Mutating a nanobody against a bacterial ribosome-associated protein

Target, a bacterial ribosome-associated protein: MKEFILEDREFIELYKILKIAGWASSGGEAKAVIAEGQVLVNGVTETQKRKKIIAGDSVAFKNEIISVHAK

Starting nanobody, numbered sequentially along the chain: EVQLVESGGGVVQPGGSLRLSCAASGFTISSAVMYWYRQAAGIERELIASIYPNGSKYYVDSVKGRFTISRDNSENTMYLQMNSLRAEDTGLYYCAALVFENNKFKAYWGQGTLVTVSS

The two are predicted to dock like this:
């Protein structure tokens, strides 16, 4: 399980998580993957490409998961 | 076969307390991300609390300070202690698990336990 620390942010948009994780090579690819229903946020399929992801959220794609934490 | 079974729901007055249980089988609860969701009639399910394998706990603002998520690994059971209950806490409470299975993460859901907060 990978961890992402928000640092000074209150949130990060979902498609940016996919890029940071290396699950997509571009913003356009990230948005397409989300729209296709391939991403779980807190165990639920999420299709909002710009969903605000906050501390405590999990983002899962296939065999990988990122947990988001505050500093 | 993964199963999640909630219990502990009931009718309680405002200001009261309830403790919900989620008994898990078919996987080890400490290895999964565990969630409590609730659903009021006609509304989408909302995440209210989570506990991660490393023990980190998270809550939505509306329940912070009133609800406590915990687990007992020896009983393979998760709990939600709900204090200072309000009418708006009325709803069907679900446990959910995000389990690594067959080389991917998969979500499993309980069937829910009803909590009614009314005077």
């Amino acid at each position: 399980m990978k961890e992402f620390i928000l640092e000074d942010r209150e949130f990060i948009e979902l498609y940016k998580i996919l890029k940071i994780a290396g699950w997509a090579s571009s913003g356009g690819e990230a948005k397409a993957v989300i729209a296709e229903g391939q991403v779980l946020v807190n165990g639920v399929t999420e299709t909002q490409k710009r969903k605000k992801i906050i501390a405590g959220d999990s983002v899962a794609f296939k065999n990988e998961i990122i947990s988001v934490h505050a500093k | 076969e993964v199963q999640l079974v909630e219990s502990g729901g009931g009718v309680v007055q405002p200001g009261g307390s309830l403790r919900l249980s989620c008994a898990a089988s078919g996987f080890t609860i400490s290895s999964a991300v565990m969630y409590w969701y609730r659903q009021a009639a006609g509304i989408e399910r909302e995440l209210i609390a989570s506990i991660y394998p490393n023990g980190s706990k998270y809550y939505v603002d509306s329940v912070k300070g009133r609800f406590t998520i915990s687990r007992d690994n020896s009983e393979n059971t998760m709990y939600l202690q709900m204090n200072s209950l309000r009418a708006e806490d009325t709803g069907l409470y679900y446990c959910a698990a995000l389990v690594f299975e067959n080389n991917k993460f998969k979500a499993y859901w309980g069937q829910g336990t009803l909590v009614t907060v009314s005077s």

All structures and binding outcomes here are computer predictions rather than measurements.

Q: What does N103G, in the binder's CDR3, do?

A: Predicted binding is unchanged, and the starting design remains the baseline. Asparagine and glycine both merely graze target Lys62 and Asn63, so the side chain seems to contribute little here.

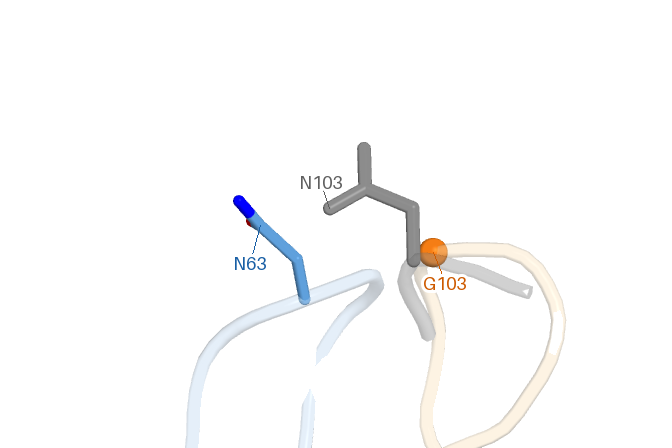
N103G near target Asn63, with the old side chain gray, the new one orange and the target's residues blue. Here and below, any dashes link polar atoms that lie close in one sampled model; the discussion ignores those that don't recur across predictions.

Q: How does the CDR3 mutant F105W fare?

A: Predicted binding is greatly improved, and this mutant becomes the baseline. Like phenylalanine, tryptophan lies against target Ala60, Asn63, Glu64 and Ile65 and makes a backbone-to-backbone hydrogen bond with Lys62. Its larger ring probably covers this patch more fully. Binder Leu98 also gains contact with target Ile65.

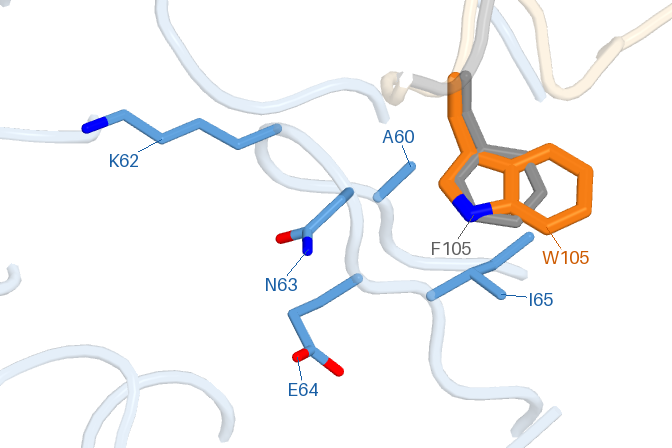
F105W with target Ala60, Lys62, Asn63, Glu64 and Ile65.

Q: What about the neighboring mutation K104Q?

A: Predicted binding stays about level, so the baseline stands. Either side chain rests against target Lys62, and removing a positive charge beside that lysine brings no evident benefit.

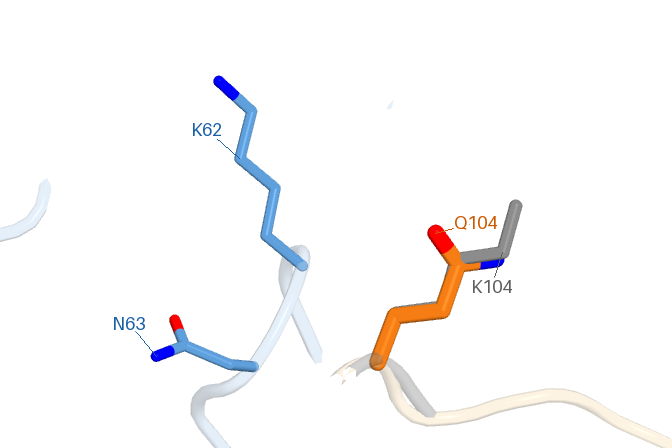
K104Q with target Lys62 and Asn63.

Q: What happens with N54H in CDR2 plus F100L in CDR3?

A: The pair leaves predicted binding unchanged and is not kept. His54 only brushes target Glu3, as asparagine does, along with Ser67 and His69. Leu100 takes over phenylalanine's contact with target Asn63. Binder Asn103 and Trp105 gain hydrogen bonds to that residue, without apparent payoff.

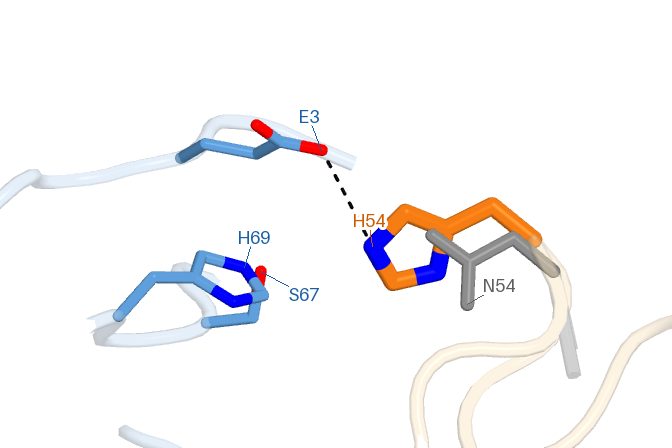
N54H with target Glu3, Ser67 and His69.

Q: How does Y35I in CDR1 do alongside N103L in CDR3?

A: Predicted binding is sharply reduced, and neither mutation is kept. The mutant cannot be placed reliably on the target. In the baseline, Tyr35 lies against target Asn42 and hydrogen-bonds to Ser58, a bond isoleucine cannot make. Binder Asn103 has little contact to lose, making Y35I the likelier cause, though the two are not separated.

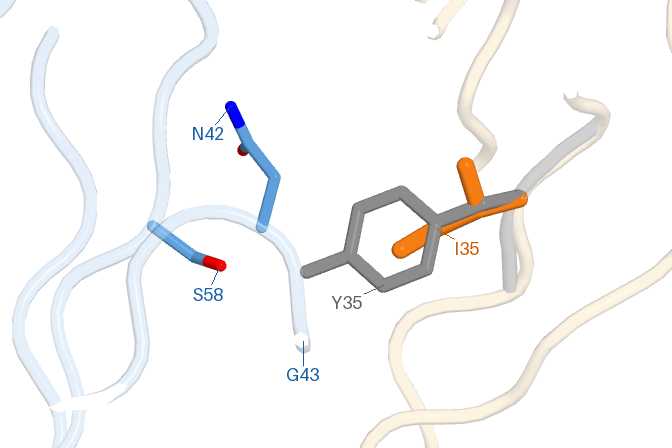
Y35I, overlaid on the baseline's pose, with target Asn42, Gly43 and Ser58.

Q: What is the effect of Y58E in CDR2?

A: It is predicted to diminish binding severely, so Tyr58 stays. The tyrosine covers target Ala55, Gly56 and His69 and hydrogen-bonds to the histidine. No dependable pose emerges with glutamate, whose flexible, charged side chain is probably a poor substitute for a flat ring.

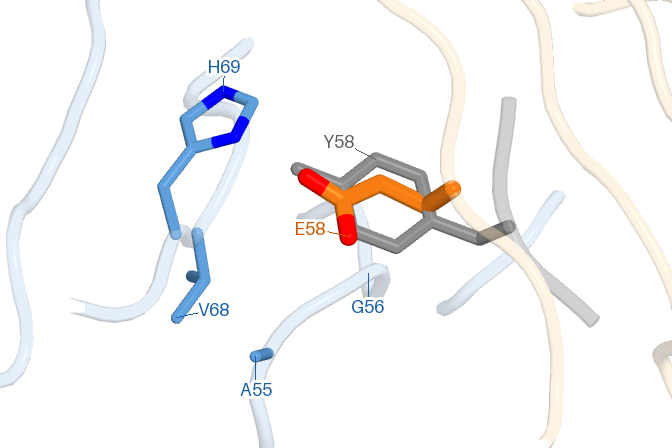
Y58E with target Ala55, Gly56, Val68 and His69.

Q: What comes of combining Y52F and P53G in CDR2?

A: Predicted binding is reduced, and the baseline holds. Lacking the hydroxyl, Phe52 loses the hydrogen bonds to the backbone of target Gly56, Asp57 and Ser58. Gly53 gives up proline's contact with target Met1 and may loosen the loop. Either could be responsible, and new hydrogen bonds from binder Ser50 and Asn54 to target Gly56 and Glu3, respectively, do not compensate.

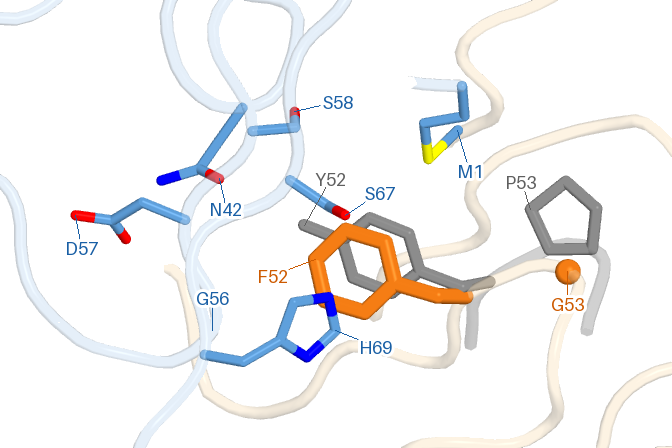
Y52F and P53G with target Met1, Asn42, Gly56, Asp57, Ser58, Ser67 and His69.

Q: What does Y35S do in CDR1?

A: Predicted binding falls steeply, and the mutant is dropped. Its placement on the target is uncertain. Serine retains a hydroxyl but is presumably too short to reach target Ser58 or replace the ring against Asn42.

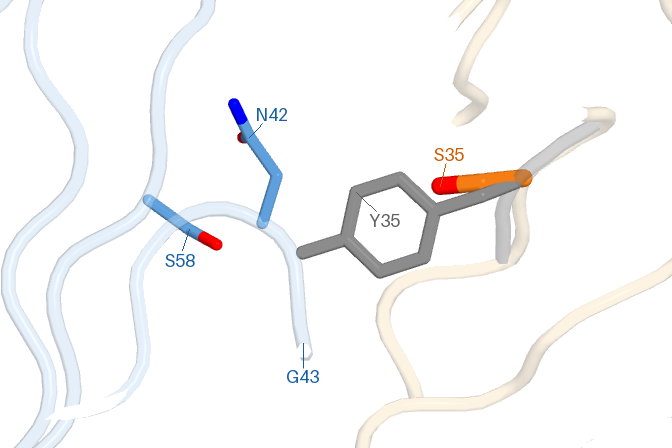
Y35S, overlaid on the baseline's pose, with target Asn42, Gly43 and Ser58.

Q: How does the CDR2 pair P53W and Y58S fare?

A: Predicted binding is greatly reduced, and both are discarded. With no reliable pose, the cause can only be inferred: tryptophan may crowd the spot where Pro53 meets target Met1, while serine removes the ring lying against target Ala55, Gly56 and His69.

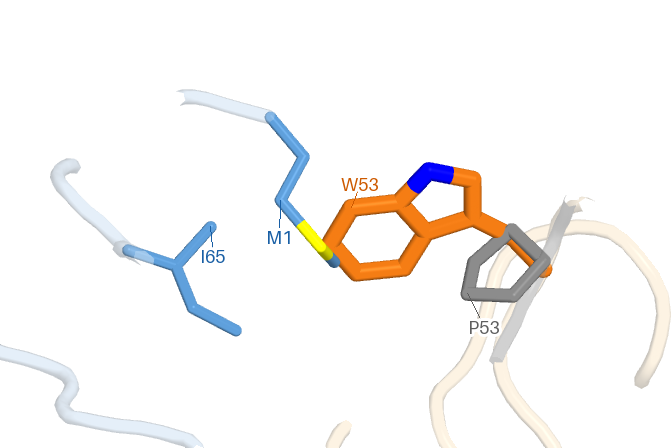
P53W, overlaid on the baseline's pose, with target Met1 and Ile65.

Q: What about N103Q in CDR3?

A: Predicted binding is essentially the same, and Asn103 stays. The longer amide still only skims target Lys62 and Asn63, consistent with the tolerance for glycine here.

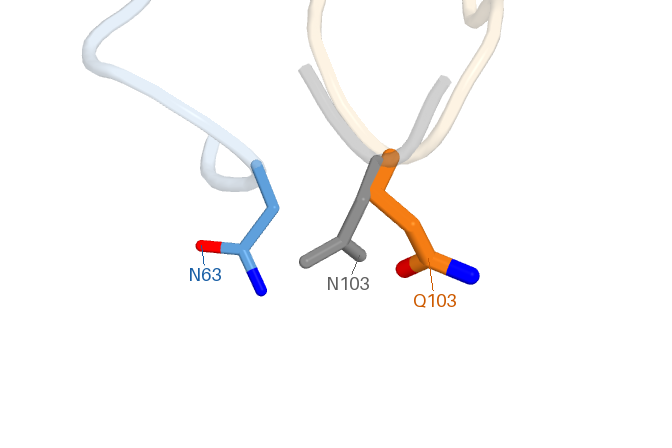
N103Q with target Asn63.

Q: What happens when CDR2 takes both S50F and N54V?

A: The pair is predicted to diminish binding markedly and is set aside. No trustworthy pose is found. In the baseline, Ser50 has only glancing contact with target Gly56, as binder Asn54 has with target Glu3, so lost contacts explain little. Phenylalanine may not fit, or branched valine may distort the loop.

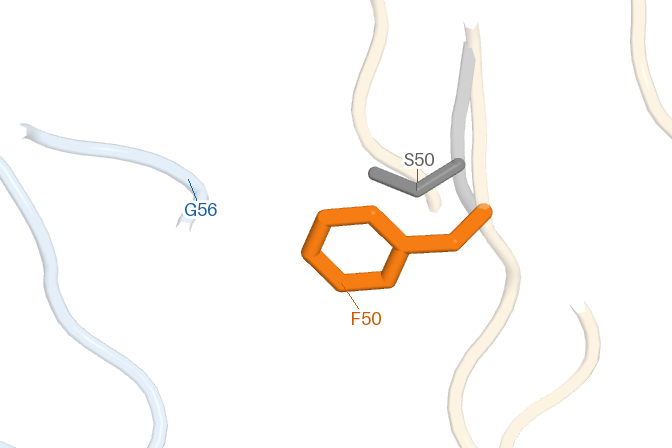
S50F with target Gly56.

Q: How does V33I in CDR1 do alongside F100L in CDR3?

A: Predicted binding is improved, and both join the baseline. Valine hardly reaches target Met1, whereas the longer Ile33 settles against it. Leu100 maintains contact with target Asn63, which binder Asn103 now touches and hydrogen-bonds, and binder Leu98 meets target Gly43. Since F100L brings no gain alongside N54H, the hydrophobic contact of Ile33 is a plausible cause, but neither mutation is tested alone.

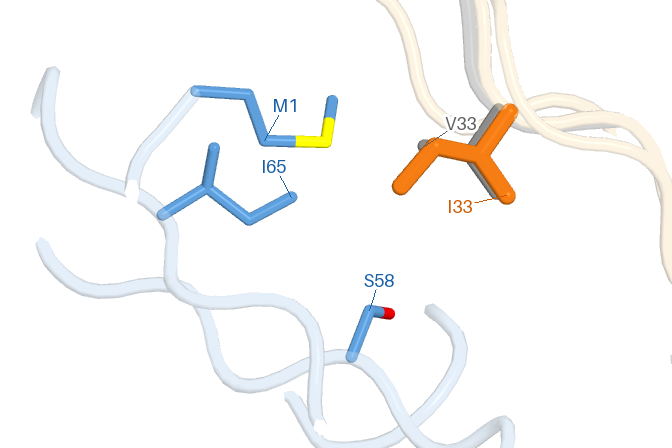
V33I with target Met1, Ser58 and Ile65.

Q: What does Y58S do by itself?

A: Predicted binding is reduced, so Tyr58 is retained. Serine scarcely reaches target Ala55 and Gly56 and loses His69 altogether, while binder Tyr52 stops packing against target Gly56. A new contact between binder Ile33 and target Ile65 apparently cannot make up the difference.

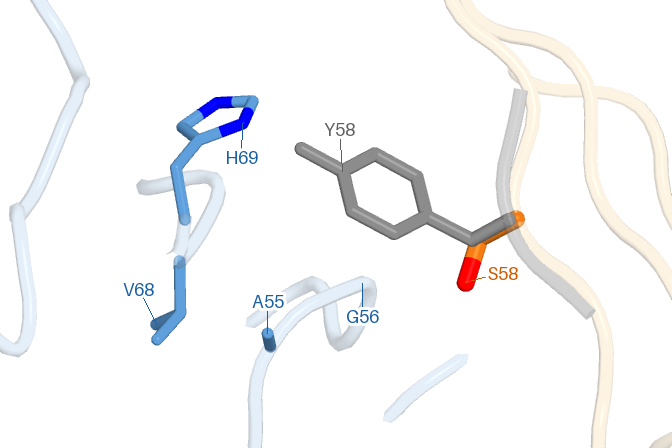
Y58S with target Ala55, Gly56, Val68 and His69.

Q: What is the effect of Y35N in CDR1?

A: Predicted binding is much reduced, and the baseline stands. The nanobody docks differently, with Asn35 faintly touching target Lys62 and Asn63 instead of Asn42 and Ser58. A small polar group again seems unable to replace tyrosine's ring and reach.

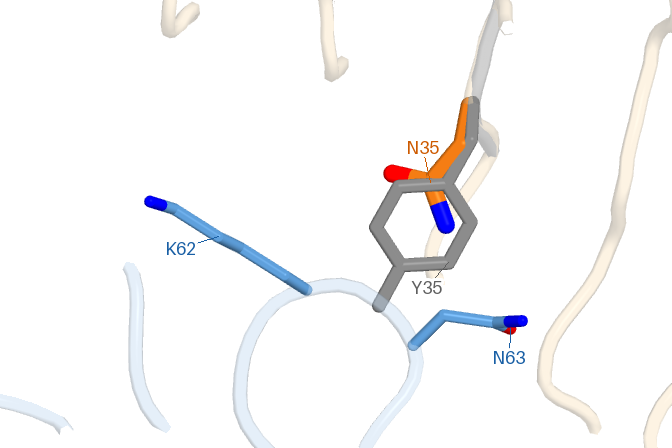
Y35N with target Lys62 and Asn63, the baseline overlaid on the mutant's pose.

Q: What comes of combining V99I and K104Q in CDR3?

A: Together they are predicted to boost binding, and both are carried forward. The contacts do not explain why: binder position 99 has no consistent target partner before or after, Gln104 stays against target Lys62, and binder Tyr52 loses its packing against target Ser58. K104Q alone is neutral on an earlier baseline, suggesting an indirect effect of Ile99 or of the combination.

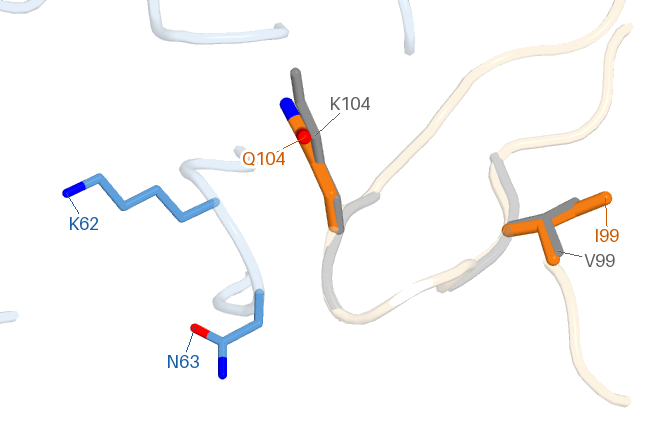
K104Q and V99I with target Lys62 and Asn63.

Q: How does the CDR3 mutant A107Y fare?

A: Predicted binding drops substantially, and Ala107 stays. Alanine sits against target Gly43, where a large ring probably lacks room. The binder shifts, with Tyr107 hydrogen-bonding to the backbone of target Asn63 and binder Trp105 reaching target Met1. Meanwhile, binder Tyr35 leaves target Asn42, and binder Tyr52 loses its packing against target Gly56 and its bond to the Ser58 backbone.

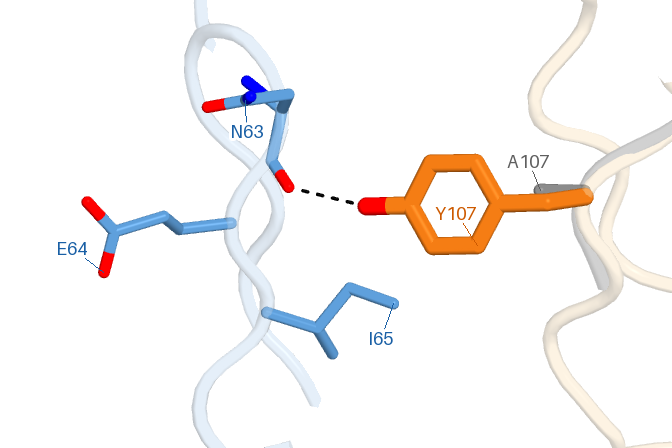
A107Y with target Asn63, Glu64 and Ile65, the baseline overlaid on the mutant's pose.

Q: What about Y58R in CDR2?

A: It is predicted to diminish binding and is not adopted. Arginine still contacts target Gly56 and hydrogen-bonds to His69, but lacks the ring's packing against Ala55 and His69. Binder Tyr52 also loses packing against target Gly56 and bonds to the Asp57 and Ser58 backbone. Preserving the histidine bond appears insufficient.

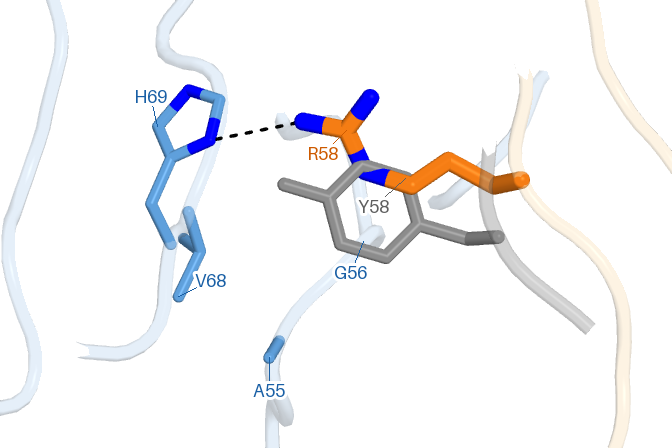
Y58R with target Ala55, Gly56, Val68 and His69.

Q: What happens with Y58W in CDR2 plus W105Y in CDR3?

A: Predicted binding is strongly reduced, and neither is kept. Trp58 touches target Gly56 and hydrogen-bonds to the Ala55 backbone but loses His69. Tyr105 covers tryptophan's patch with a smaller ring and loses the bond to the backbone of target Asn63, while binder Leu98 leaves target Gly43. Both mutations may contribute.

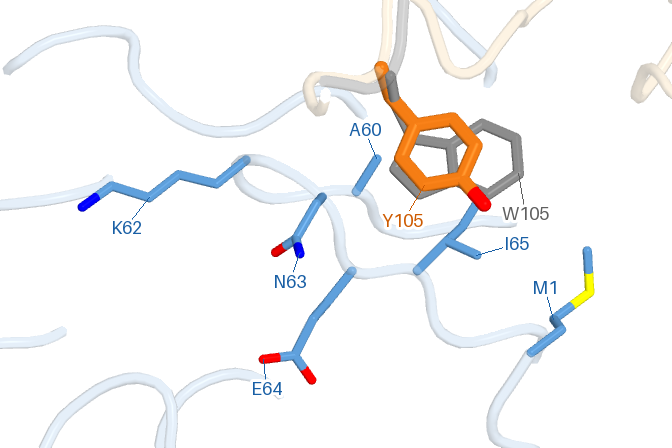
W105Y with target Met1, Ala60, Lys62, Asn63, Glu64 and Ile65.

The best design overall carries V33I, V99I, F100L, K104Q and F105W, and its predicted binding is greatly improved over the start.

Final nanobody: EVQLVESGGGVVQPGGSLRLSCAASGFTISSAIMYWYRQAAGIERELIASIYPNGSKYYVDSVKGRFTISRDNSENTMYLQMNSLRAEDTGLYYCAALILENNQWKAYWGQGTLVTVSS

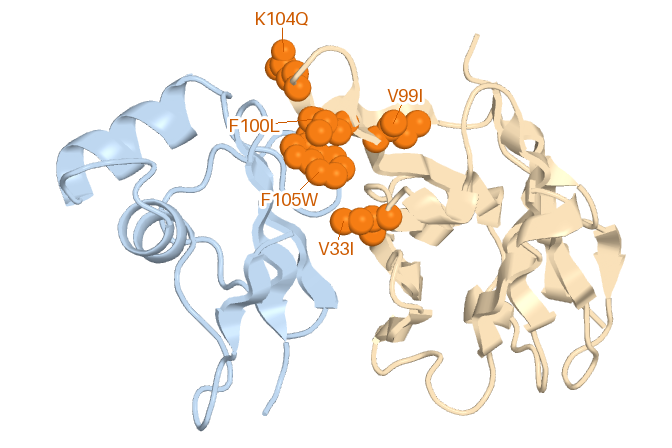
The final complex, with the target pale blue, the binder pale orange and side chains that differ from the start as orange spheres.

Against this target, the predictions favor aromatic side chains that both pack and hydrogen-bond. Binder Trp105, the clearest single gain, covers target Ala60 and Asn63 to Ile65. Tyrosine is preferred at binder position 35, against target Asn42 and Ser58, and at binder position 58, against target Ala55, Gly56 and His69. Binder Tyr52, which bonds to the target backbone from Gly56 to Ser58, is best kept with its neighbor Pro53.

Around these, the predictions favor modest changes to the binder, Ile33 with Leu100 and Ile99 with Gln104, each supported as a pair. Position 103 tolerates glycine or glutamine on the baselines tested. The predictions argue against replacing the three tyrosines or putting a large ring at position 107, and possibly at 50 or 53, where bulk is tried only alongside another mutation.